# A nanobody against an Atribacteria tetratricopeptide repeat protein

The starting design is a 117-residue nanobody that rests its CDR2 and CDR3 loops, with some help from CDR1 and the framework, against a mostly helical face of a tetratricopeptide repeat protein from an Atribacteria bacterium. All structures and binding effects here are computed predictions, and none is measured.

Target sequence: MKALDLATSSSSPPSGNTGIIIYLNTRIGYIYYEKKKYSQAIKYLEKAEVMSPHYLEAVYYLGLSYDKIGEKEKARKFLSRVIELAPQSEFAQEAEKKLKKFE

Starting binder sequence: QVQLQESGGGLVQAGGSLRLSCKASGINVNEYDVTWYRQAPGKERELVALINPQGYSVTVDSVKGRFTISRDNVQNTVYLEMNNLKPEDTAVYYCNAESLLRKRDYWGQGTQVTVSS

This is the structural model for those sequences.
């Protein structure tokens, strides 16, 4: 919580803090996802995804969150992106498993 | 058994340098978000630097240009190189390894850094 407050409150541009903002919004989104508050999860995960479309944790949980609210095409889009971005990653393996269950 | 062992702290004069190490066992550091936090007496713990599995790394603005985070996958260790140290850098430094995919979160015991003027 303290690091997020530092990253989001500033009288000067947070030039080195962009990565921390991405990281913390992803964690907040994940917490909302675990609490089954998927619309709130999407809000924070999209903030991270917009800032870094390659941040796998955010893209993966964004895909899962869209699936949970019934937005199947958006879920496929983001989970497929995980596979495209890092096909050898553990995230890609999990994304493939999730996509197979859509069928 | 997962353990994170911090080392490299100590007493140093202002302007000096230290390199902290976070050596992991039981996990591979390249699969976790590894973060250095610090906590000064009477203050809340604050994030200092992070490195993620893809190698993306950042430092907070207050230490940018002075601190560098890096990772050695062969030694299974994450480093915090601290240069041009100031008295306000005095704190206990902790490393944290977290994986949201695995839902795992590990902490080291901390190492004291004391910067004298």
């Amino acid at each position: 919580m303290k690091a997020l407050d530092l990253a989001t409150s500033s009288s000067s541009p947070p030039s080195g803090n962009t990565g921390i903002i991405i990281y913390l919004n992803t964690r907040i989104g994940y917490i909302y996802y675990e609490k089954k508050k998927y619309s709130q999860a999407i809000k924070y995960l999209e903030k991270a995804e917009v800032m870094s479309p390659h941040y796998l944790e955010a893209v993966y949980y964004l895909g899962l969150s869209y699936d949970k609210i019934g937005e199947k095409e958006k879920a496929r889009k983001f989970l497929s992106r995980v596979i495209e971005l890092a096909p050898q990653s553990e995230f890609a393996q999990e994304a493939e498993k999730k996509l197979k269950k859509f069928e | 058994q997962v353990q994170l062992q911090e080392s490299g702290g100590g007493l140093v004069q202002a302007g000096g340098s230290l390199r902290l190490s976070c050596k992991a066992s039981g996990i591979n550091v390249n699969e976790y978000d590894v973060t250095w936090y610090r906590q000064a007496p009477g203050k809340e713990r604050e994030l200092v630097a992070l490195i993620n599995p893809q190698g993306y790394s950042v430092t907070v603005d207050s230490v940018k240009g002075r601190f560098t985070i890096s990772r050695d996958n062969v030694q299974n260790t994450v480093y915090l190189e601290m240069n041009n140290l100031k008295p306000e850098d005095t704190a206990v430094y902790y490393c944290n390894a977290e994986s949201l995919l695995r839902k795992r979160d590990y902490w080291g015991q901390g190492t004291q850094v004391t910067v004298s003027s």

Numbering runs sequentially along each chain, not by an antibody scheme, and every swap is in the binder.

Binder Leu47, Leu50, Tyr56, Val58 and Val60 cover a patch formed by target Gly19, Ile20 and Tyr23. In CDR3, Leu100 leans on target Tyr30, while Leu101 lies among target Tyr60, Glu90, Phe91 and Glu94. Binder Glu98, Arg102 and Lys103 form salt bridges with target Arg27, Glu90 and Glu34, respectively. Each mutant is built on and compared with the working design, the best so far.

## The CDR3 loop

What does Leu100Glu+Leu101Ser do to predicted affinity for the target?

Result: It sharply lowers predicted affinity, and the mutant cannot be placed reliably on the target. Both leucines lie against aromatic rings in the working design, so losing nonpolar surface is a likely cause, though the blame cannot be divided between the swaps.

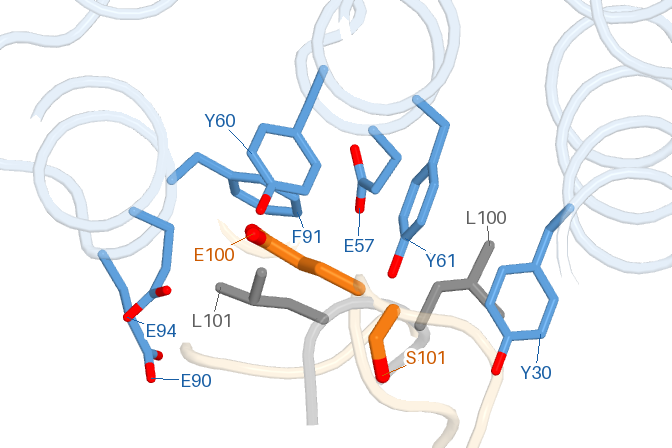
Leu100Glu+Leu101Ser laid onto the earlier pose, with old side chains gray, new ones orange, and target Tyr30, Tyr60, Tyr61, Phe91 and their neighbours blue. These views use one predicted model apiece and draw its polar contacts as dashes; some don't hold up in repeat predictions, and the text doesn't count them.

How is the Lys103Gly mutant expected to bind compared with the working design?

Result: It is predicted to bind far more weakly. Glycine cannot make the lysine's salt bridge to target Glu34 and may also loosen the loop. No dependable pose emerges.

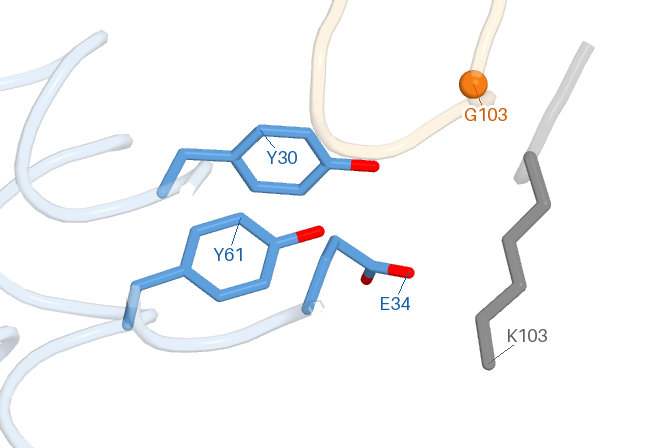
Lys103Gly beside target Tyr30, Glu34 and Tyr61.

Briefly, how does Lys103Ile affect modelled binding?

Result: It severely impairs modelled binding, again leaving the pose uncertain. A bulky, nonpolar side chain fails as glycine does, which suggests that the positive charge facing target Glu34 is what matters.

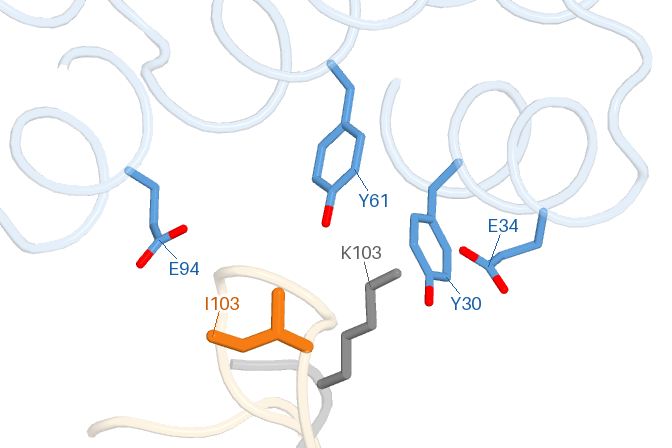
Lys103Ile with target Tyr30, Glu34, Tyr61 and Glu94.

## Around the target's Tyr23, Phe91 and Tyr30

Does Leu50Pro make this a weaker predicted binder?

Result: No, a much stronger one in the prediction, and it becomes the working design. Proline keeps the leucine's contact with target Tyr23, but the binder shifts. Its Asp33 leaves target Tyr23 and forms a salt bridge with target Arg27, its Thr59 backbone hydrogen-bonds to target Asn17, and its Leu100 settles against target Tyr61. The compact ring may let the whole face seat better.

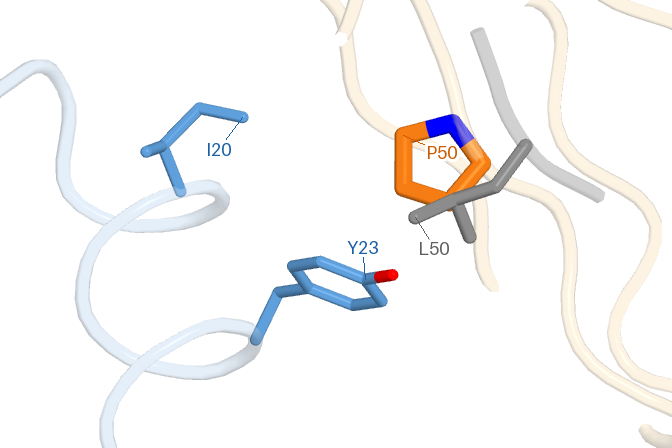
Leu50Pro next to target Ile20 and Tyr23.

Is any binding benefit predicted from Leu101Tyr?

Result: None; it is a large predicted liability. Leucine fits among target Tyr60, Glu90, Phe91 and Glu94, whereas the tyrosine mutant finds no convincing pose. The long, rigid ring may not fit there.

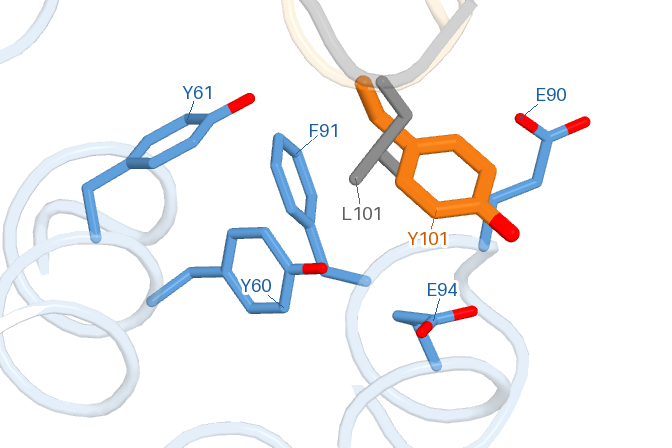
Leu101Tyr with target Tyr60, Tyr61, Glu90, Phe91 and Glu94.

What does Leu100Trp do to computed affinity?

Result: It raises computed affinity and joins Pro50 in the working design. Tryptophan keeps the leucine's contacts with target Tyr30, Glu57 and Tyr61 and also reaches target Thr26 and Arg27. The pose shifts, giving up a backbone hydrogen bond to target Tyr61 and the bridge from binder Asp33 to target Arg27, while binder Glu31 moves away from the like-charged target Glu90. The broad indole surface probably outweighs the losses.

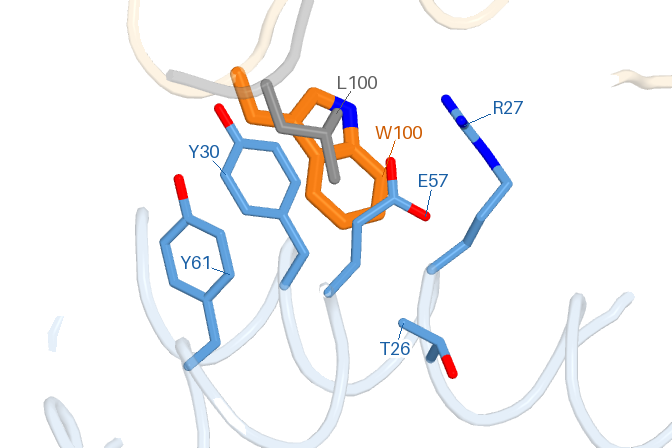
Leu100Trp among target Thr26, Arg27, Tyr30, Glu57 and Tyr61.

## CDR2 beside the target's Tyr55 and Asn17

How does the Tyr56Gly mutant compare with the working design in predicted binding?

Result: It is expected to bind far more weakly. Binder Tyr56 now rests on target Tyr55, and glycine holds no lasting contact with the target. Lost packing, perhaps with added flexibility, is the likely cost.

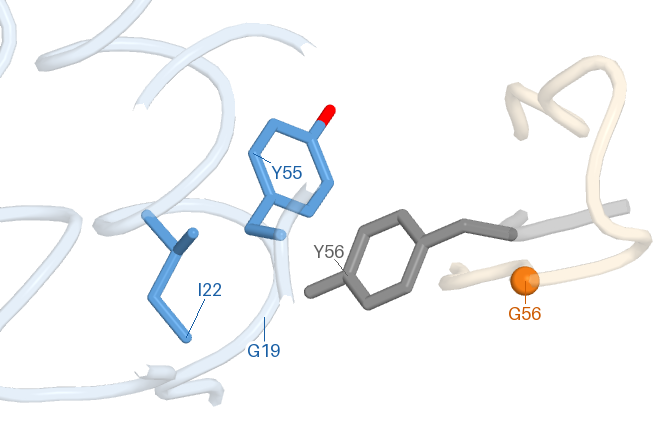
Tyr56Gly near target Gly19, Ile22 and Tyr55.

In short, what is the modelled effect of Tyr56Glu?

Result: Modelled binding is essentially unchanged, so the working design keeps Tyr56. Glutamate still lies against target Tyr55, and a shifted pose brings binder Tyr37 to target Ala3 and Leu6. Position 56 seems to need a side chain, but not necessarily a ring.

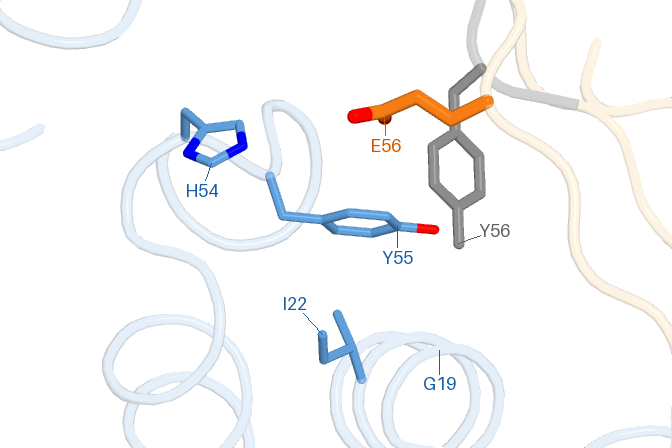
Tyr56Glu near target Gly19, Ile22, His54 and Tyr55.

Would Thr59Ser be expected to weaken binding?

Result: No, predicted binding is about equivalent, and the swap is not kept. Threonine only grazes target Asn17 and serine makes no stable contact, so there seems little to lose. A new salt bridge from binder Glu44 to target Lys2 brings no evident gain.

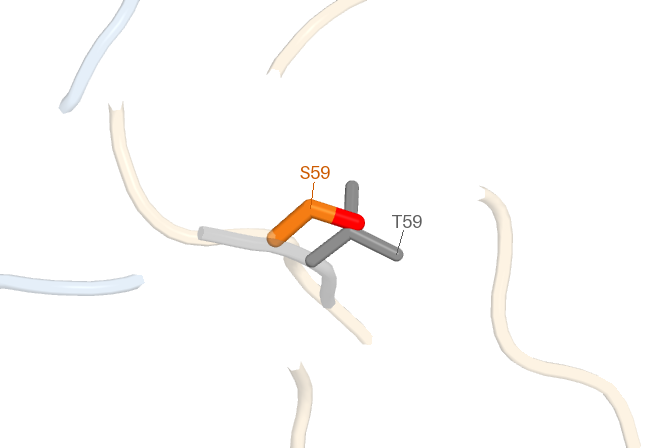
Thr59Ser, with no target residue close enough to be drawn.

## Across the three CDR loops

Does Leu101His offer any computed binding benefit?

Result: No, it carries a heavy predicted penalty. Histidine hydrogen-bonds to target Glu90 and still touches target Phe91, but loses target Tyr60 and Glu94. Binder Gln54 also gains hydrogen bonds to the target backbone, yet these polar contacts apparently cannot replace the leucine's fit.

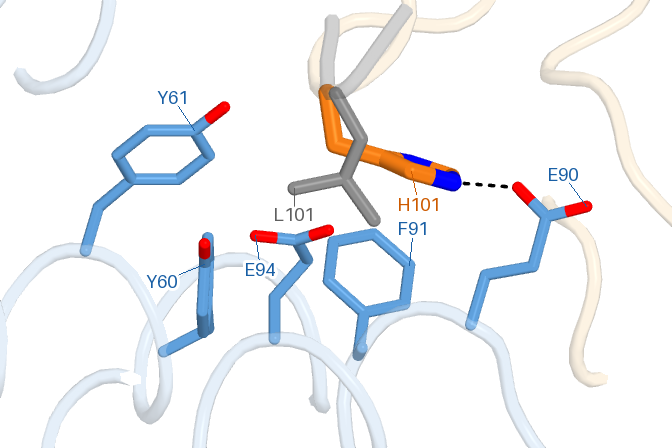
Leu101His with target Tyr60, Tyr61, Glu90, Phe91 and Glu94.

What happens to predicted affinity with Pro50Tyr+Val58Thr?

Result: Predicted affinity falls steeply. Binder Tyr50 keeps target Tyr23 and adds packing and a hydrogen bond with target Tyr55. Binder Thr58 stays on target Gly19 and Ile20 and bonds to the backbone of target Gly16. These added contacts do not explain the fall. Losing proline or burying a hydroxyl could contribute, but neither swap is tested alone.

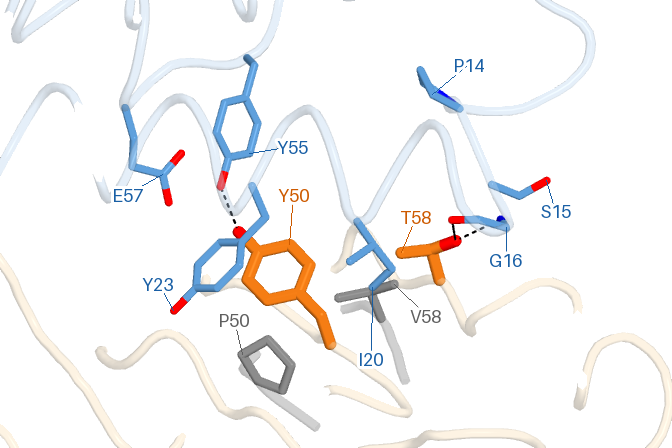
Pro50Tyr+Val58Thr with target residues including Gly16, Ile20, Tyr23 and Tyr55.

How is the Leu101Gln mutant modelled to bind relative to the working design?

Result: Its modelled binding is far weaker. The pose shifts, and of the leucine's partners glutamine retains only target Phe91. Together with the tyrosine and histidine mutants, this points to a site suited to a medium-sized aliphatic side chain.

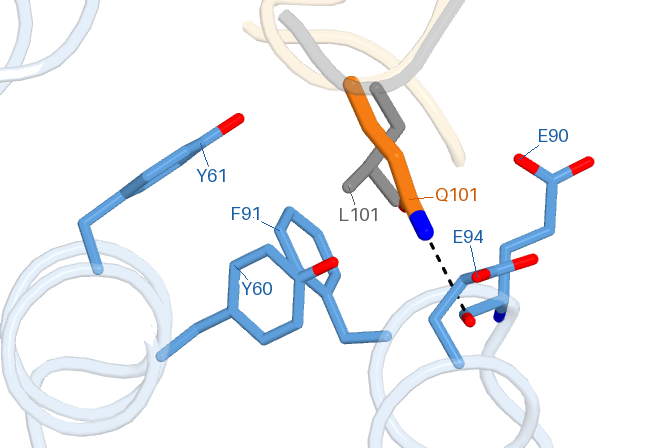
Leu101Gln with target Tyr60, Tyr61, Glu90, Phe91 and Glu94.

Briefly, what does Asn52Trp+Gln54Tyr mean for predicted binding?

Result: It badly impairs predicted binding. In the working design, Asn52 just brushes target Tyr55 and Glu57, and Gln54 rests on target Leu56. Large rings may crowd this edge, but with no trustworthy pose and two swaps at once, the cause stays open.

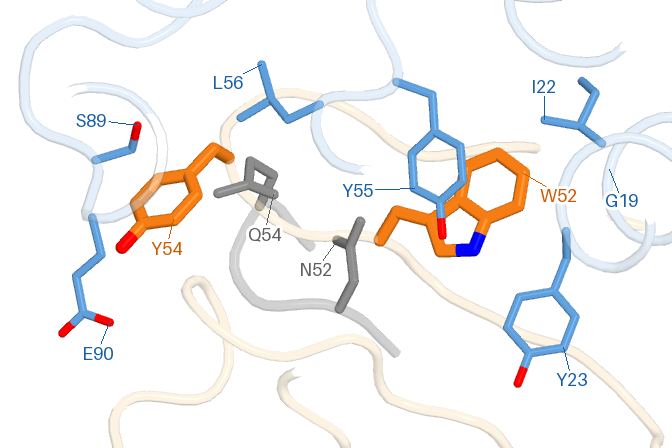
Asn52Trp+Gln54Tyr with target residues including Tyr23, Tyr55, Leu56 and Glu90.

Is Asn52Gln+Val58Leu predicted to make a weaker binder?

Result: Yes, a far weaker one by computation. Binder Gln52 lies against target Tyr55 and Leu56, hydrogen-bonding to the latter's backbone and to target Glu57. Binder Leu58 keeps target Gly19 but trades target Ile20 for Ile22 and Tyr55. The pose shifts, so the longer side chains may push the binder from its preferred seat, though the contacts alone do not explain the loss.

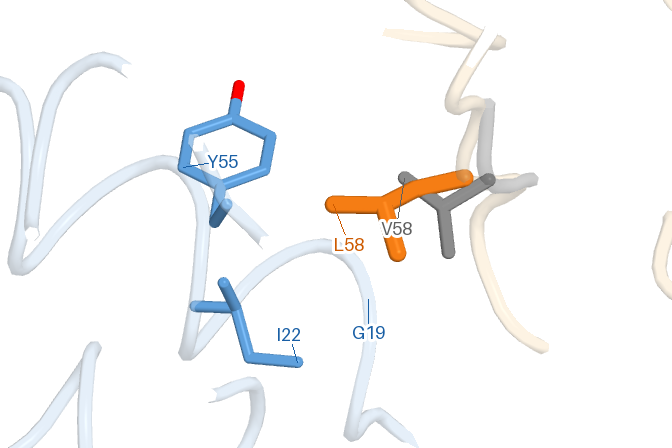
Val58Leu, with the old binder laid onto the new pose, near target Gly19, Ile22 and Tyr55.

Is there a predicted binding benefit from Asp33Arg?

Result: None; it is a predicted liability. Arginine turns the aspartate's like-charge approach to target Glu57 into a salt bridge and touches target Tyr23, but it also sits near the positive target Arg27. That repulsion, or the accompanying shift in pose, may outweigh the bridge.

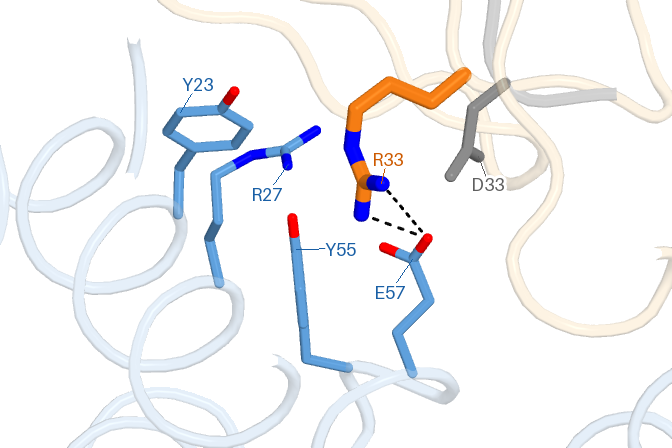
Asp33Arg among target Tyr23, Arg27, Tyr55 and Glu57.

## Around the target's Ile20 and Tyr23

What does Tyr56Glu+Val58Ala do to modelled affinity?

Result: It raises modelled affinity, and both swaps enter the working design. Binder Glu56 stays on target Tyr55, and binder Ala58 on target Gly19 and Ile20. Binder Pro50 now reaches target Ile20 and binder Asn52 hydrogen-bonds to target Tyr55, although binder Glu31 again nears target Glu90. Since Tyr56Glu alone is neutral, the gain points to Val58Ala, at least alongside Glu56. The smaller side chain may allow a closer approach to the helix.

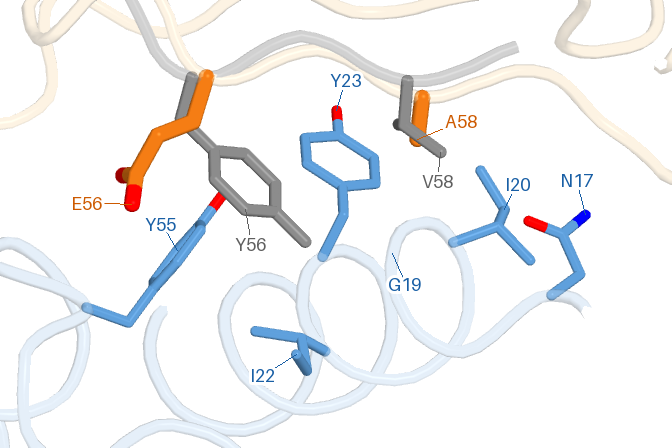
Tyr56Glu+Val58Ala with target Asn17, Gly19, Ile20, Ile22, Tyr23 and Tyr55.

How is the Pro50Leu mutant predicted to bind compared with the working design?

Result: It is predicted to bind far more weakly. Proline sits against target Ile20 and Tyr23, and restoring the original leucine leaves no reliable pose. This supports the idea that the present seating depends on a compact residue here.

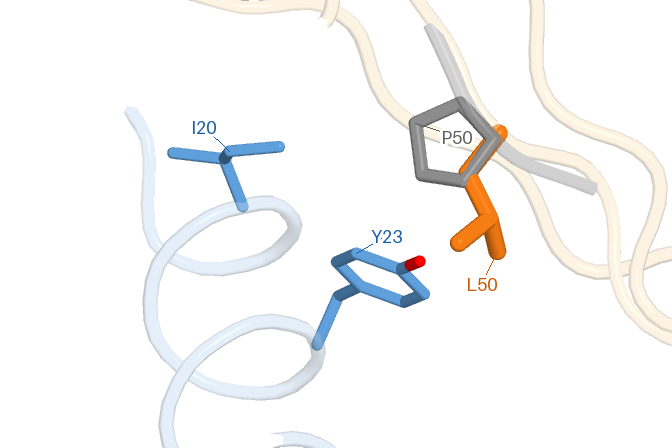
Pro50Leu laid onto the earlier pose, beside target Ile20 and Tyr23.

In brief, how does Asp33Asn affect computed binding?

Result: It has no appreciable computed effect, and the working design keeps Asp33. Asparagine replaces the like-charge pairing with target Glu57 with a hydrogen bond, so that repulsion probably costs little.

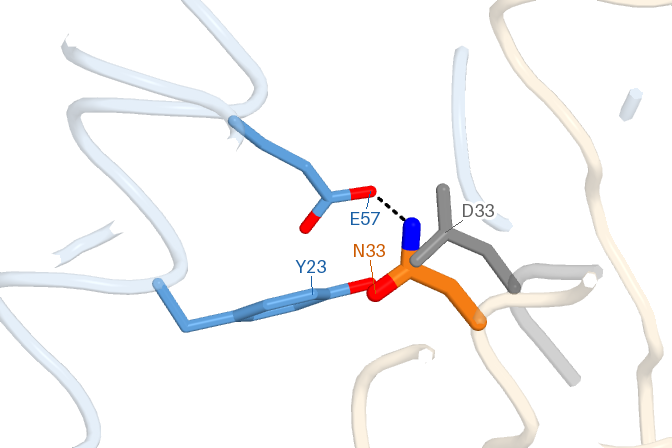
Asp33Asn beside target Tyr23 and Glu57.

## The whole interface

The best design carries Leu50Pro+Tyr56Glu+Val58Ala+Leu100Trp. It is predicted to bind far better than the starting design, and its interface is modelled with confidence.

Final binder sequence: QVQLQESGGGLVQAGGSLRLSCKASGINVNEYDVTWYRQAPGKERELVAPINPQGESATVDSVKGRFTISRDNVQNTVYLEMNNLKPEDTAVYYCNAESWLRKRDYWGQGTQVTVSS

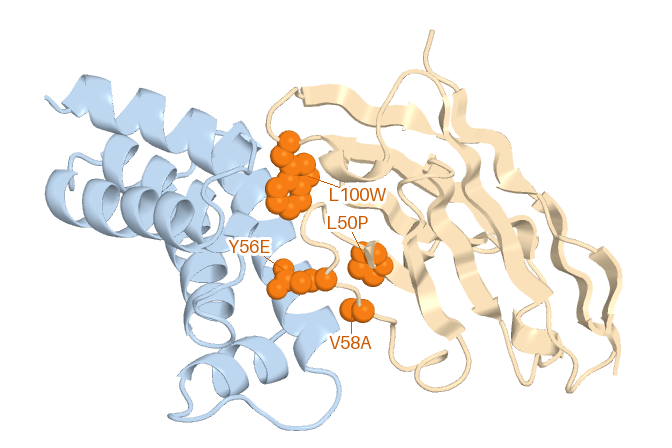
The final complex, with the target pale blue, the binder pale orange and the side chains that differ from the start as orange spheres.

In CDR3, the predictions favor a broad aromatic side chain at position 100, spanning target Thr26, Arg27, Tyr30, Glu57 and Tyr61, and leucine at 101 against target Tyr60 and Phe91. They also favor lysine at 103, opposite target Glu34. The salt bridges of binder Glu98 and Arg102 persist, though no mutant tests them.

In CDR2, they favor compact residues over target Gly19, Ile20 and Tyr23: proline at 50 and, in the company of Glu56, alanine at 58. Position 56 appears to need a side chain that reaches target Tyr55, and either tyrosine or glutamate serves. The binder tolerates asparagine at 33 and serine at 59.

The predictions argue against polar or aromatic replacements at binder position 101, loss of the charge at 103, glycine at 56, leucine at 50 and arginine at 33. The paired swaps that enlarge CDR2 side chains also fare badly. Overall, they favor close nonpolar packing with the CDR3 salt bridges intact over extra hydrogen bonds gained at the expense of that fit.